# Minibinder variants against an EthD domain-containing protein

The target was an EthD domain-containing protein from Sphingobium sp. SA916.

Target sequence: MYVSLAFLKRNPNLTQQEFMDYWINVHAPMCRRILQPFGCRRYTATFPVASSAQATEGLGLDAVVQLAFDTKEQMEEALASPDFGVEERRKSSAHVFDLTAMRDMVGREHDALL

Starting minibinder: QSELKEEVLDMIRQALRFLKLRERSTEKKEDPDEELLEEIRELEKKAEKYEEFVEETDDEEALREVMEEVLKIKNEYFAQ

Predicted starting complex, target first:
Amino acid sequence: MYVSLAFLKRNPNLTQQEFMDYWINVHAPMCRRILQPFGCRRYTATFPVASSAQATEGLGLDAVVQLAFDTKEQMEEALASPDFGVEERRKSSAHVFDLTAMRDMVGREHDALL
Amino acid sequence: QSELKEEVLDMIRQALRFLKLRERSTEKKEDPDEELLEEIRELEKKAEKYEEFVEETDDEEALREVMEEVLKIKNEYFAQ
């Protein structure tokens, strides 16, 4: 499975809770609609549990978002969709994220339990 | 320092590849959004200028400034 990981940082104007609520209820539904026609197998966010500041301090992240596709070509077609470039989606990204701080990684997933 | 330069160049080239893919996808639509196409092409020109600049600079502060601008483009137009 071909996987994209986005290492998210929230817009500094948002609390962690505001970031989570906006991403889940506003941002993700918008992106999900764009991704589904391209055969996206997973679109998930992992939010750190607040055990203490130490875990999040070491990574400095507010979430990790995963996209999964069967092929590299499907992923590239999805990410190249003009729909991600529309103003409403771009404004949503500028509202929820720190646009200068986020990195990503593309890889192959191995499931050691299967 | 050369590791930072290579990282920034790779990031610029990845951004250019996706911008070109999006340009093609947008052009192929039955009624292409001309405003979006113009925006994509402006971003491509900007990224190409960054690539030229980065190839010729060893200034770490300048490289980090370019990296920040390229990340902003990538995350604004492509992040989920």
């Amino acid at each position: 499975m071909y996987v994209s990981l986005a290492f998210l940082k929230r817009n500094p104007n948002l609390t962690q809770q505001e970031f989570m609520d906006y991403w889940i209820n506003v941002h993700a539904p918008m992106c999900r609609r764009i991704l589904q026609p391209f055969g996206c197998r997973r679109y998930t966010a992992t939010f750190p549990v607040a055990s203490s500041a130490q875990a999040t301090e070491g990574l400095g992240l507010d979430a990790v978002v995963q996209l999964a596709f069967d092929t590299k070509e499907q992923m590239e077609e999805a990410l190249a969709s003009p729909d991600f470039g529309v103003e409403e989606r771009r404004k949503s990204s500028a509202h929820v994220f720190d646009l200068t701080a986020m990195r990503d990684m593309v890889g192959r997933e191995h499931d050691a339990l299967l | 320092q050369s590791e930072l330069k290579e990282e920034v160049l790779d990031m610029i080239r990845q951004a250019l590849r996706f911008l070109k893919l999006r340009e093609r996808s947008t052009e192929k639509k039955e009624d292409p959004d001309e405003e979006l196409l113009e925006e994509i092409r402006e971003l491509e020109k900007k990224a190409e200028k960054y690539e030229e600049f980065v190839e010729e600079t060893d200034d770490e502060e300048a490289l980090r400034e370019v990296m920040e601008e390229v990340l902003k483009i990538k995350n604004e137009y492509f992040a989920q």

All structures and binding effects described here came from computation rather than measurement.

## 1. L21I + K72R

Binder Leu21, in helix 1, grazed target Glu76 and Ala80, while Lys72, in helix 3, rested on target Leu99 and Thr100. Predicted binding was essentially unchanged. Ile21 settled against target Ala80 and Arg72 kept the lysine's partners, as suits two conservative replacements.

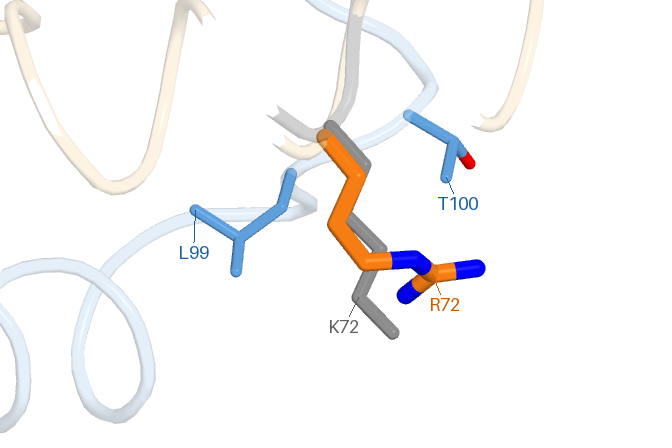
K72R beside target Leu99 and Thr100, with the old side chain gray, the new one orange and target residues blue. Throughout, dashed lines are the polar contacts of just the one model drawn; the text follows the consensus of the predictions, so the two can differ.

## 2. E35K

Glu35, in binder helix 2, had no lasting contact with the target. Reversing its charge made little difference to the prediction. Lys35 found no partner either, so the position probably lay outside the interface.

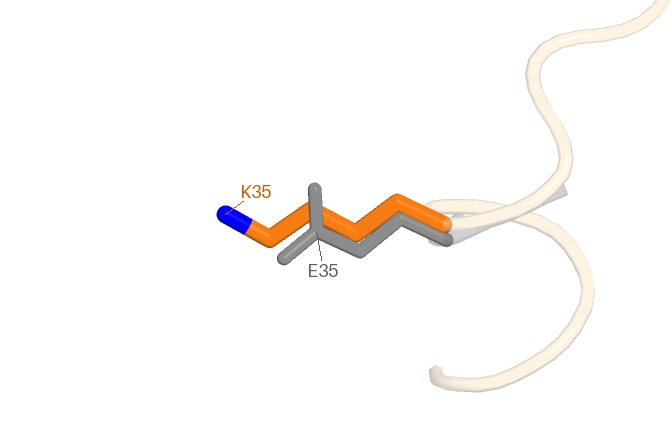
E35K, with no target residue near enough to draw.

## 3. F18L

Binder Phe18 lay against target Glu76 and Leu79. The variant came out level with the parent sequence in the prediction. Leu18 made no steady contact, suggesting that the ring's packing had contributed little.

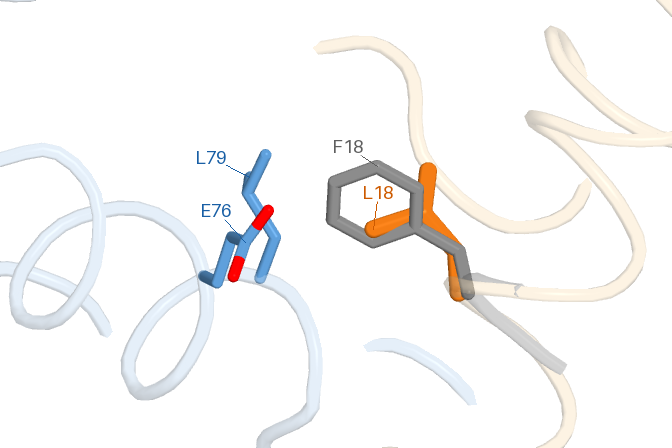
F18L with target Glu76 and Leu79.

## 4. F18L + V70A

The same Phe18 replacement was paired with one at Val70, a helix 3 residue without a target partner. Predicted binding again held steady. Leu18 only brushed target Leu79 and Ala80, and Ala70 stayed clear of the target.

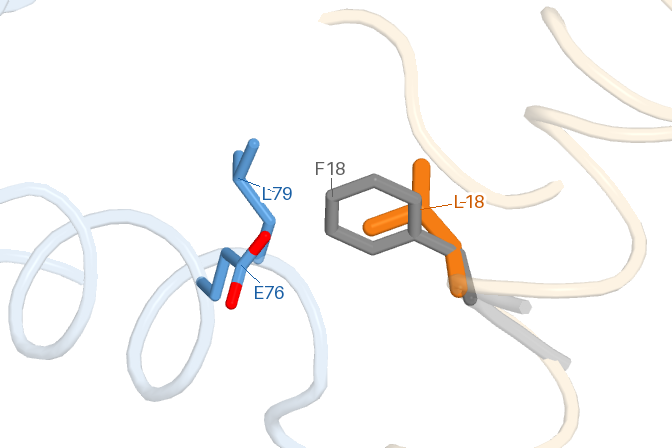
F18L, from the double replacement, with target Glu76 and Leu79.

## 5. E7R + Q14K + L71N

Binder Glu7 formed a salt bridge with target Arg103, Gln14 skimmed target Asp104, and Leu71 packed against target Thr100 and Arg103. The combination was predicted to impair binding. Arg7 lost the bridge and Lys14 remained marginal. Asn71 hydrogen-bonded to the target's Met102 backbone but left Thr100. Lost charge pairing or lost nonpolar packing could each have contributed.

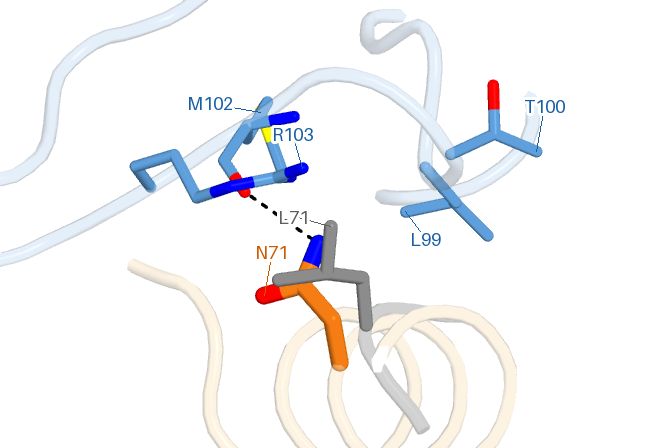
L71N with target Leu99, Thr100, Met102 and Arg103.

## 6. R17Q + R22D + Q80M

Binder Arg17 paired with target Glu76. Arg22 hydrogen-bonded to the backbone of target Leu79 and Ser81 and lay across Ala80, Pro82 and Phe84. The binder's terminal Gln80 contacted target Tyr43, Leu67 and Phe84, its backbone bonding to Trp23, His27 and Tyr43.

This variant came out far behind in the prediction, with no reliable placement on the target. Asp22 may have suited the backbone carbonyls there poorly, but three anchoring residues had changed at once.

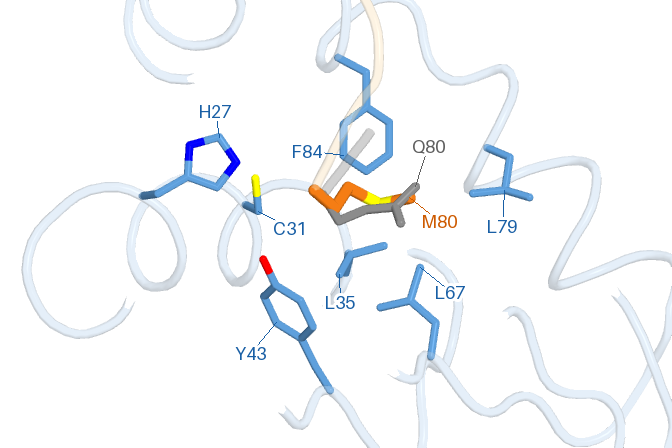
Q80M with target residues including His27, Tyr43, Leu67 and Phe84.

## 7. E76R

The binder's Glu76, in helix 3, packed and formed a salt bridge with target Arg90, while its backbone bonded to target Arg89. Predicted binding was reduced. Arg76 lost these interactions and set a positive charge beside target Arg90, so attraction had probably become repulsion.

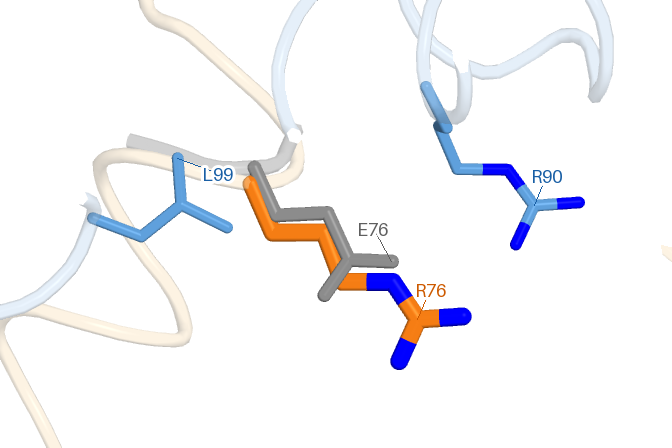
E76R with target Arg90 and Leu99.

## 8. K29R + A62D + N75L

Binder Lys29, in a loop, grazed target Pro82 and Asp83, and Ala62 had no partner. Asn75, in helix 3, nestled against target Leu99 and Met102 and hydrogen-bonded to both backbones. The set was computed to be strongly unfavorable, and the binder's position became uncertain. Leucine cannot make asparagine's side-chain hydrogen bonds, which offered one possible explanation.

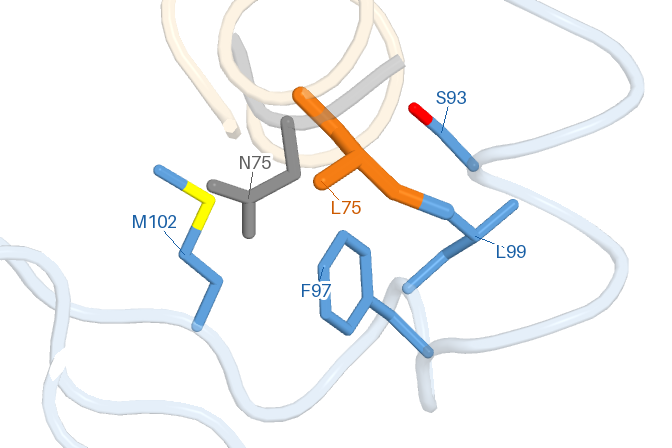
N75L with target Ser93, Phe97, Leu99 and Met102.

## 9. L21F + E39D + N75Q

Binder Leu21 sat at the interface's edge, Glu39 in helix 2 bridged to target Arg90, and Asn75 held the target's Leu99 and Met102 backbones. Predicted binding was sharply reduced, and no dependable complex emerged. Glutamine keeps the amide but extends it, perhaps spoiling the geometry, although the bulkier Phe21 or shorter Asp39 could also have been responsible.

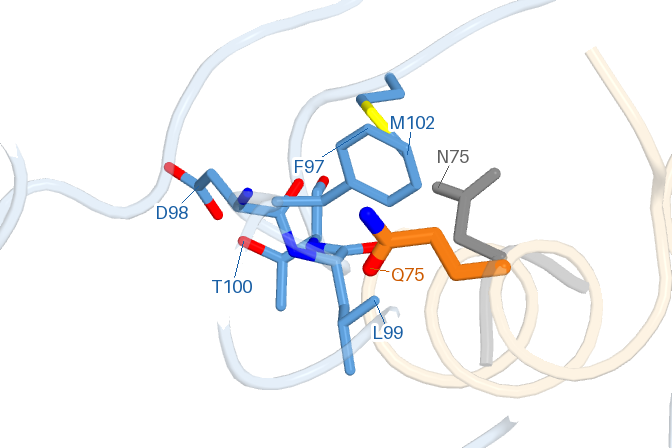
N75Q, overlaid on the earlier design's pose, with target Phe97, Leu99, Thr100 and Met102.

## 10. L71Y

Binder Leu71 lay against target Thr100 and Arg103. Tyrosine was predicted to impair binding. It kept Arg103 but lost Thr100, and binder Glu68 displaced Glu7 as the partner of target Arg103. The ring apparently fitted this shallow spot less well than leucine.

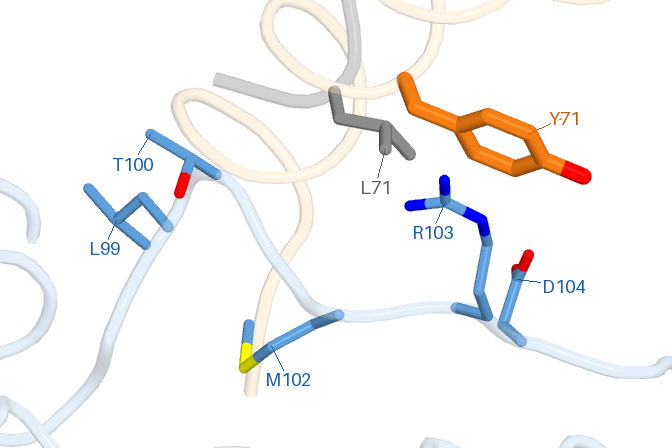
L71Y with target Thr100, Met102, Arg103 and Asp104.

## 11. D59S + L71Q + N75M

Binder Asp59 was a loop residue without target contacts, whereas Leu71 and Asn75 together covered target Leu99, Thr100, Met102 and Arg103. The variant fell far behind in the prediction and could not be placed with confidence. Disturbing both neighbors on helix 3 was the likeliest cause.

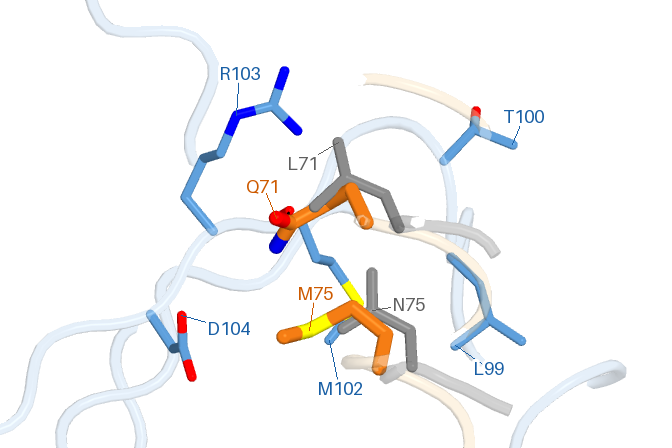
N75M and L71Q with target Leu99, Thr100, Met102 and Arg103.

## 12. E7D + R17M

Binder Glu7 and Arg17 made salt bridges to target Arg103 and Glu76, respectively. Predicted binding was about the same. Asp7 preserved its bridge, while Met17 merely skimmed target Glu76, suggesting that this second charge pair was dispensable.

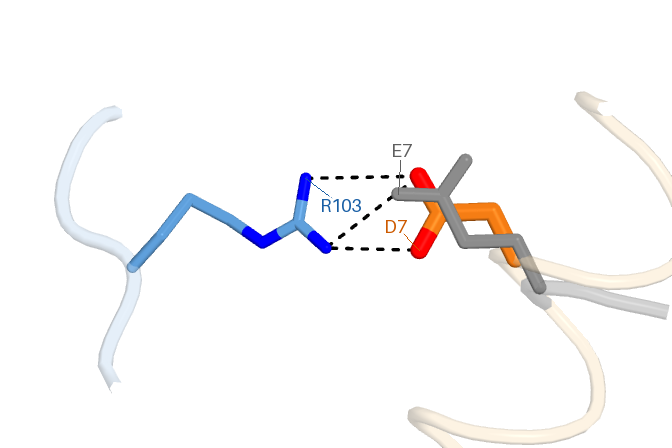
E7D with target Arg103.

## 13. N75W + A79G

Binder Asn75 bonded to the backbone of target Leu99 and Met102. Ala79, in the binder's tail, touched target Phe97 and made a backbone hydrogen bond to Arg89. The pair was predicted to improve binding and became the parent sequence.

Trp75 retained packing on target Leu99 and Met102 and a hydrogen bond to the Met102 backbone, while reaching Ala6, Arg103 and Asp104. Gly79 kept the bond to target Arg89 but gave up Phe97, and binder Glu7 and Leu71 lost their hold on target Arg103. The indole, a broad surface with a hydrogen-bond donor, plausibly drove the gain, although glycine may have made room for it.

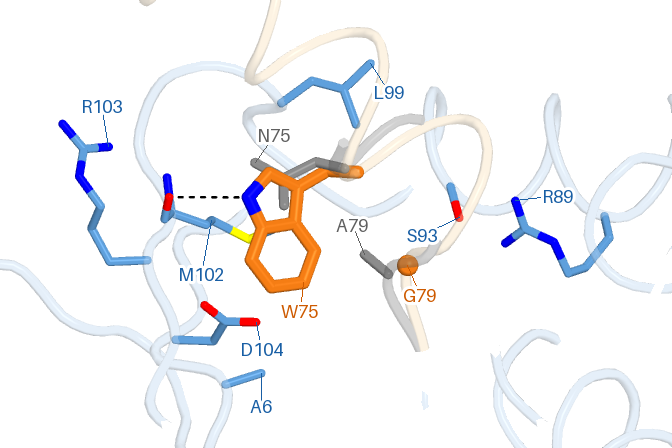
N75W and A79G with target residues including Ala6, Arg89, Met102 and Arg103.

## 14. L19F + W75G + Q80P

Binder Leu19 had no target partner, Trp75 spanned the patch around target Met102, and Gln80 lay against target Tyr43, Leu67, Leu79 and Phe84. Predicted binding was reduced. Phe19 remained uninvolved and Gly75 made only fleeting contacts. Pro80 packed instead on target Ala6 and Val65, keeping backbone bonds to Trp23 and Tyr43. Removing the indole probably cost much, though the tail's repacking may also have mattered.

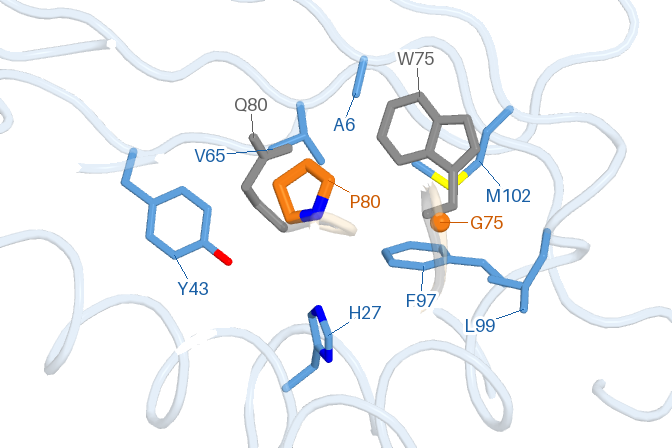
Q80P and W75G with target residues including Ala6, Tyr43, Val65 and Met102.

## 15. R22Q

Binder Arg22 now bonded to the backbone of target Leu79, Ala80 and Ser81 and stretched over Pro82 and Phe84. Glutamine came out ahead in the prediction and was carried forward. Gln22 kept just the packing on target Ala80 and the bond to the Ser81 backbone, while binder Phe78 gained target Ala80. The contacts did not readily explain why a smaller footprint helped.

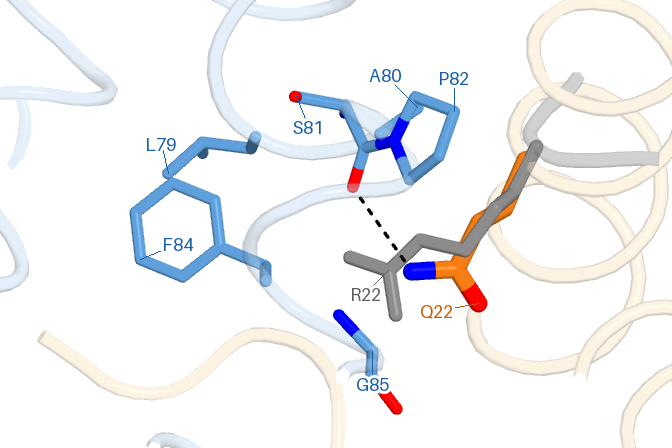
R22Q with target Leu79, Ala80, Ser81, Pro82 and Phe84.

## 16. M11L + E39M + Y77W

Binder Met11 touched target Arg103, Glu39 bridged to target Arg90, and Tyr77 rested on target Gly85 and Arg90. The combination was computed to be favorable and became the parent sequence.

Leu11 withdrew from the target and Met39 only brushed its Arg90. Trp77 kept the tyrosine's packing and added a backbone bond to target Arg89, while the Trp75 backbone gained one to target Ser93. A larger ring against the arginine may have seated helix 3 better, but no variant isolated it.

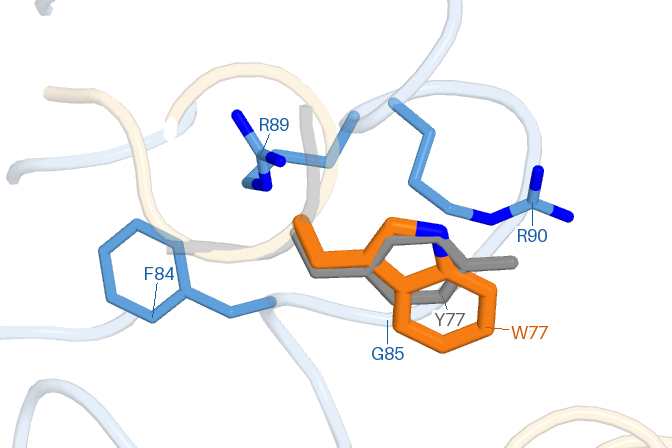
Y77W with target Phe84, Gly85, Arg89 and Arg90.

## 17. Q22N + K29F

Binder Gln22 engaged target Ala80 and Ser81, and Lys29 now leaned on target Pro82. Predicted binding was greatly reduced. Yet Asn22 bonded to the backbone of both target Ala80 and Ser81, and Phe29 still met Pro82. Binder Trp75 lost its bond to target Ser93, but that hardly accounted for so large a drop.

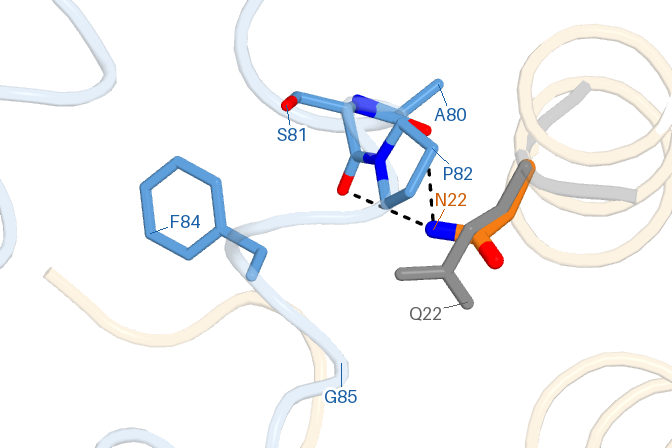
Q22N with target Ala80, Ser81, Pro82 and Phe84.

## 18. F18H

Binder Phe18 still lay against target Glu76 and Leu79. Histidine left predicted binding essentially unchanged. It only grazed target Leu79, while binder Leu21 took up target Glu76. As with leucine, the phenyl ring seemed expendable.

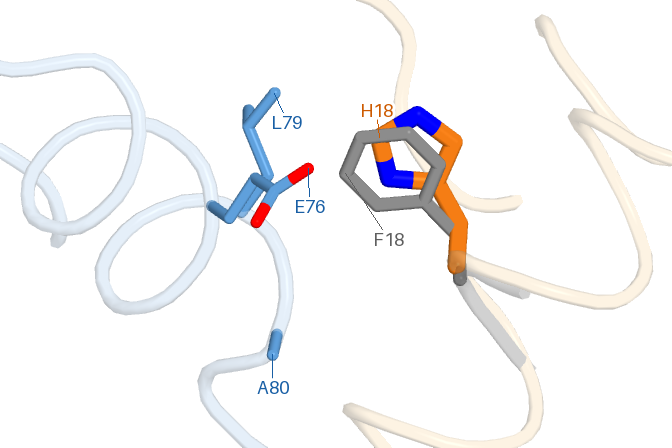
F18H with target Glu76, Leu79 and Ala80.

## 19. R17Q + K72E + F78L

Binder Arg17 paired with target Glu76, Lys72 touched target Thr100, and Phe78 loosely bordered target Leu79, Ala80, Phe84 and Arg89. The variant came out behind in the prediction. Gln17 lost the bridge, Glu72 shifted to target Leu99, and Leu78 remained loose. Binder Trp75 again lost target Ser93. Since Met17 had been tolerated earlier, the other replacements seemed likelier causes.

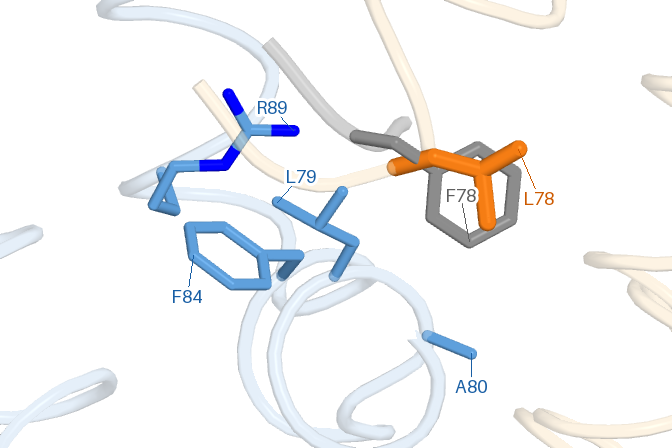
F78L with target Leu79, Ala80, Phe84 and Arg89.

## The resulting design

The best design was variant 16, carrying M11L + R22Q + E39M + N75W + Y77W + A79G. It came out far ahead of the starting design in the prediction, with a confidently modelled interface.

Final sequence: QSELKEEVLDLIRQALRFLKLQERSTEKKEDPDEELLEMIRELEKKAEKYEEFVEETDDEEALREVMEEVLKIKWEWFGQ

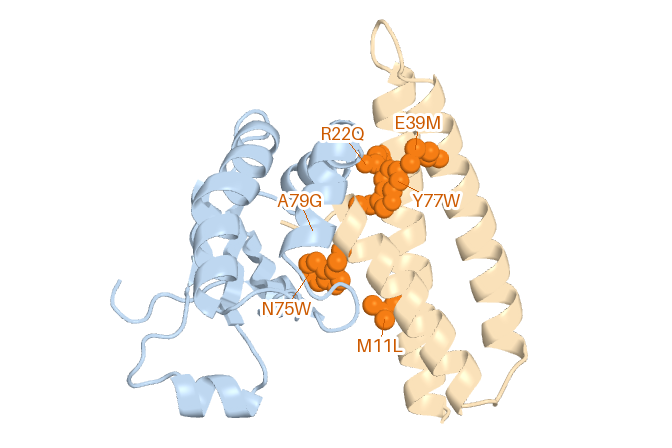
The final complex, with the target pale blue, the binder pale orange and side chains that differ from the start as orange spheres.

## What this target wants from a binder

The predictions favored an interface carried by the end of binder helix 3 and its tail. They favored leucine at 71 against target Thr100 and Arg103, tryptophan at 75 packing around target Met102 and bonding to its backbone, and an acid at 76 facing target Arg90. Trp77 and Gly79 accompanied gains, although, like Trp75, neither was tested alone. The backbone of binder Gln80 anchored the tail to target Trp23, His27 and Tyr43. On helix 1, glutamine at 22 was preferred to arginine beside target Ala80 and Ser81.

Binder positions 18 and 35 looked tolerant, and the salt bridges from 17 and 39 appeared optional. The clearest things to avoid were a positive charge at 76 and tyrosine at 71. The predictions also disfavored combinations containing Asn or Gln at 71; Leu, Gln, Met or Gly at 75; Asp or Asn at 22; Arg or Phe at 29; and Met or Pro at 80, though their individual costs remained unresolved.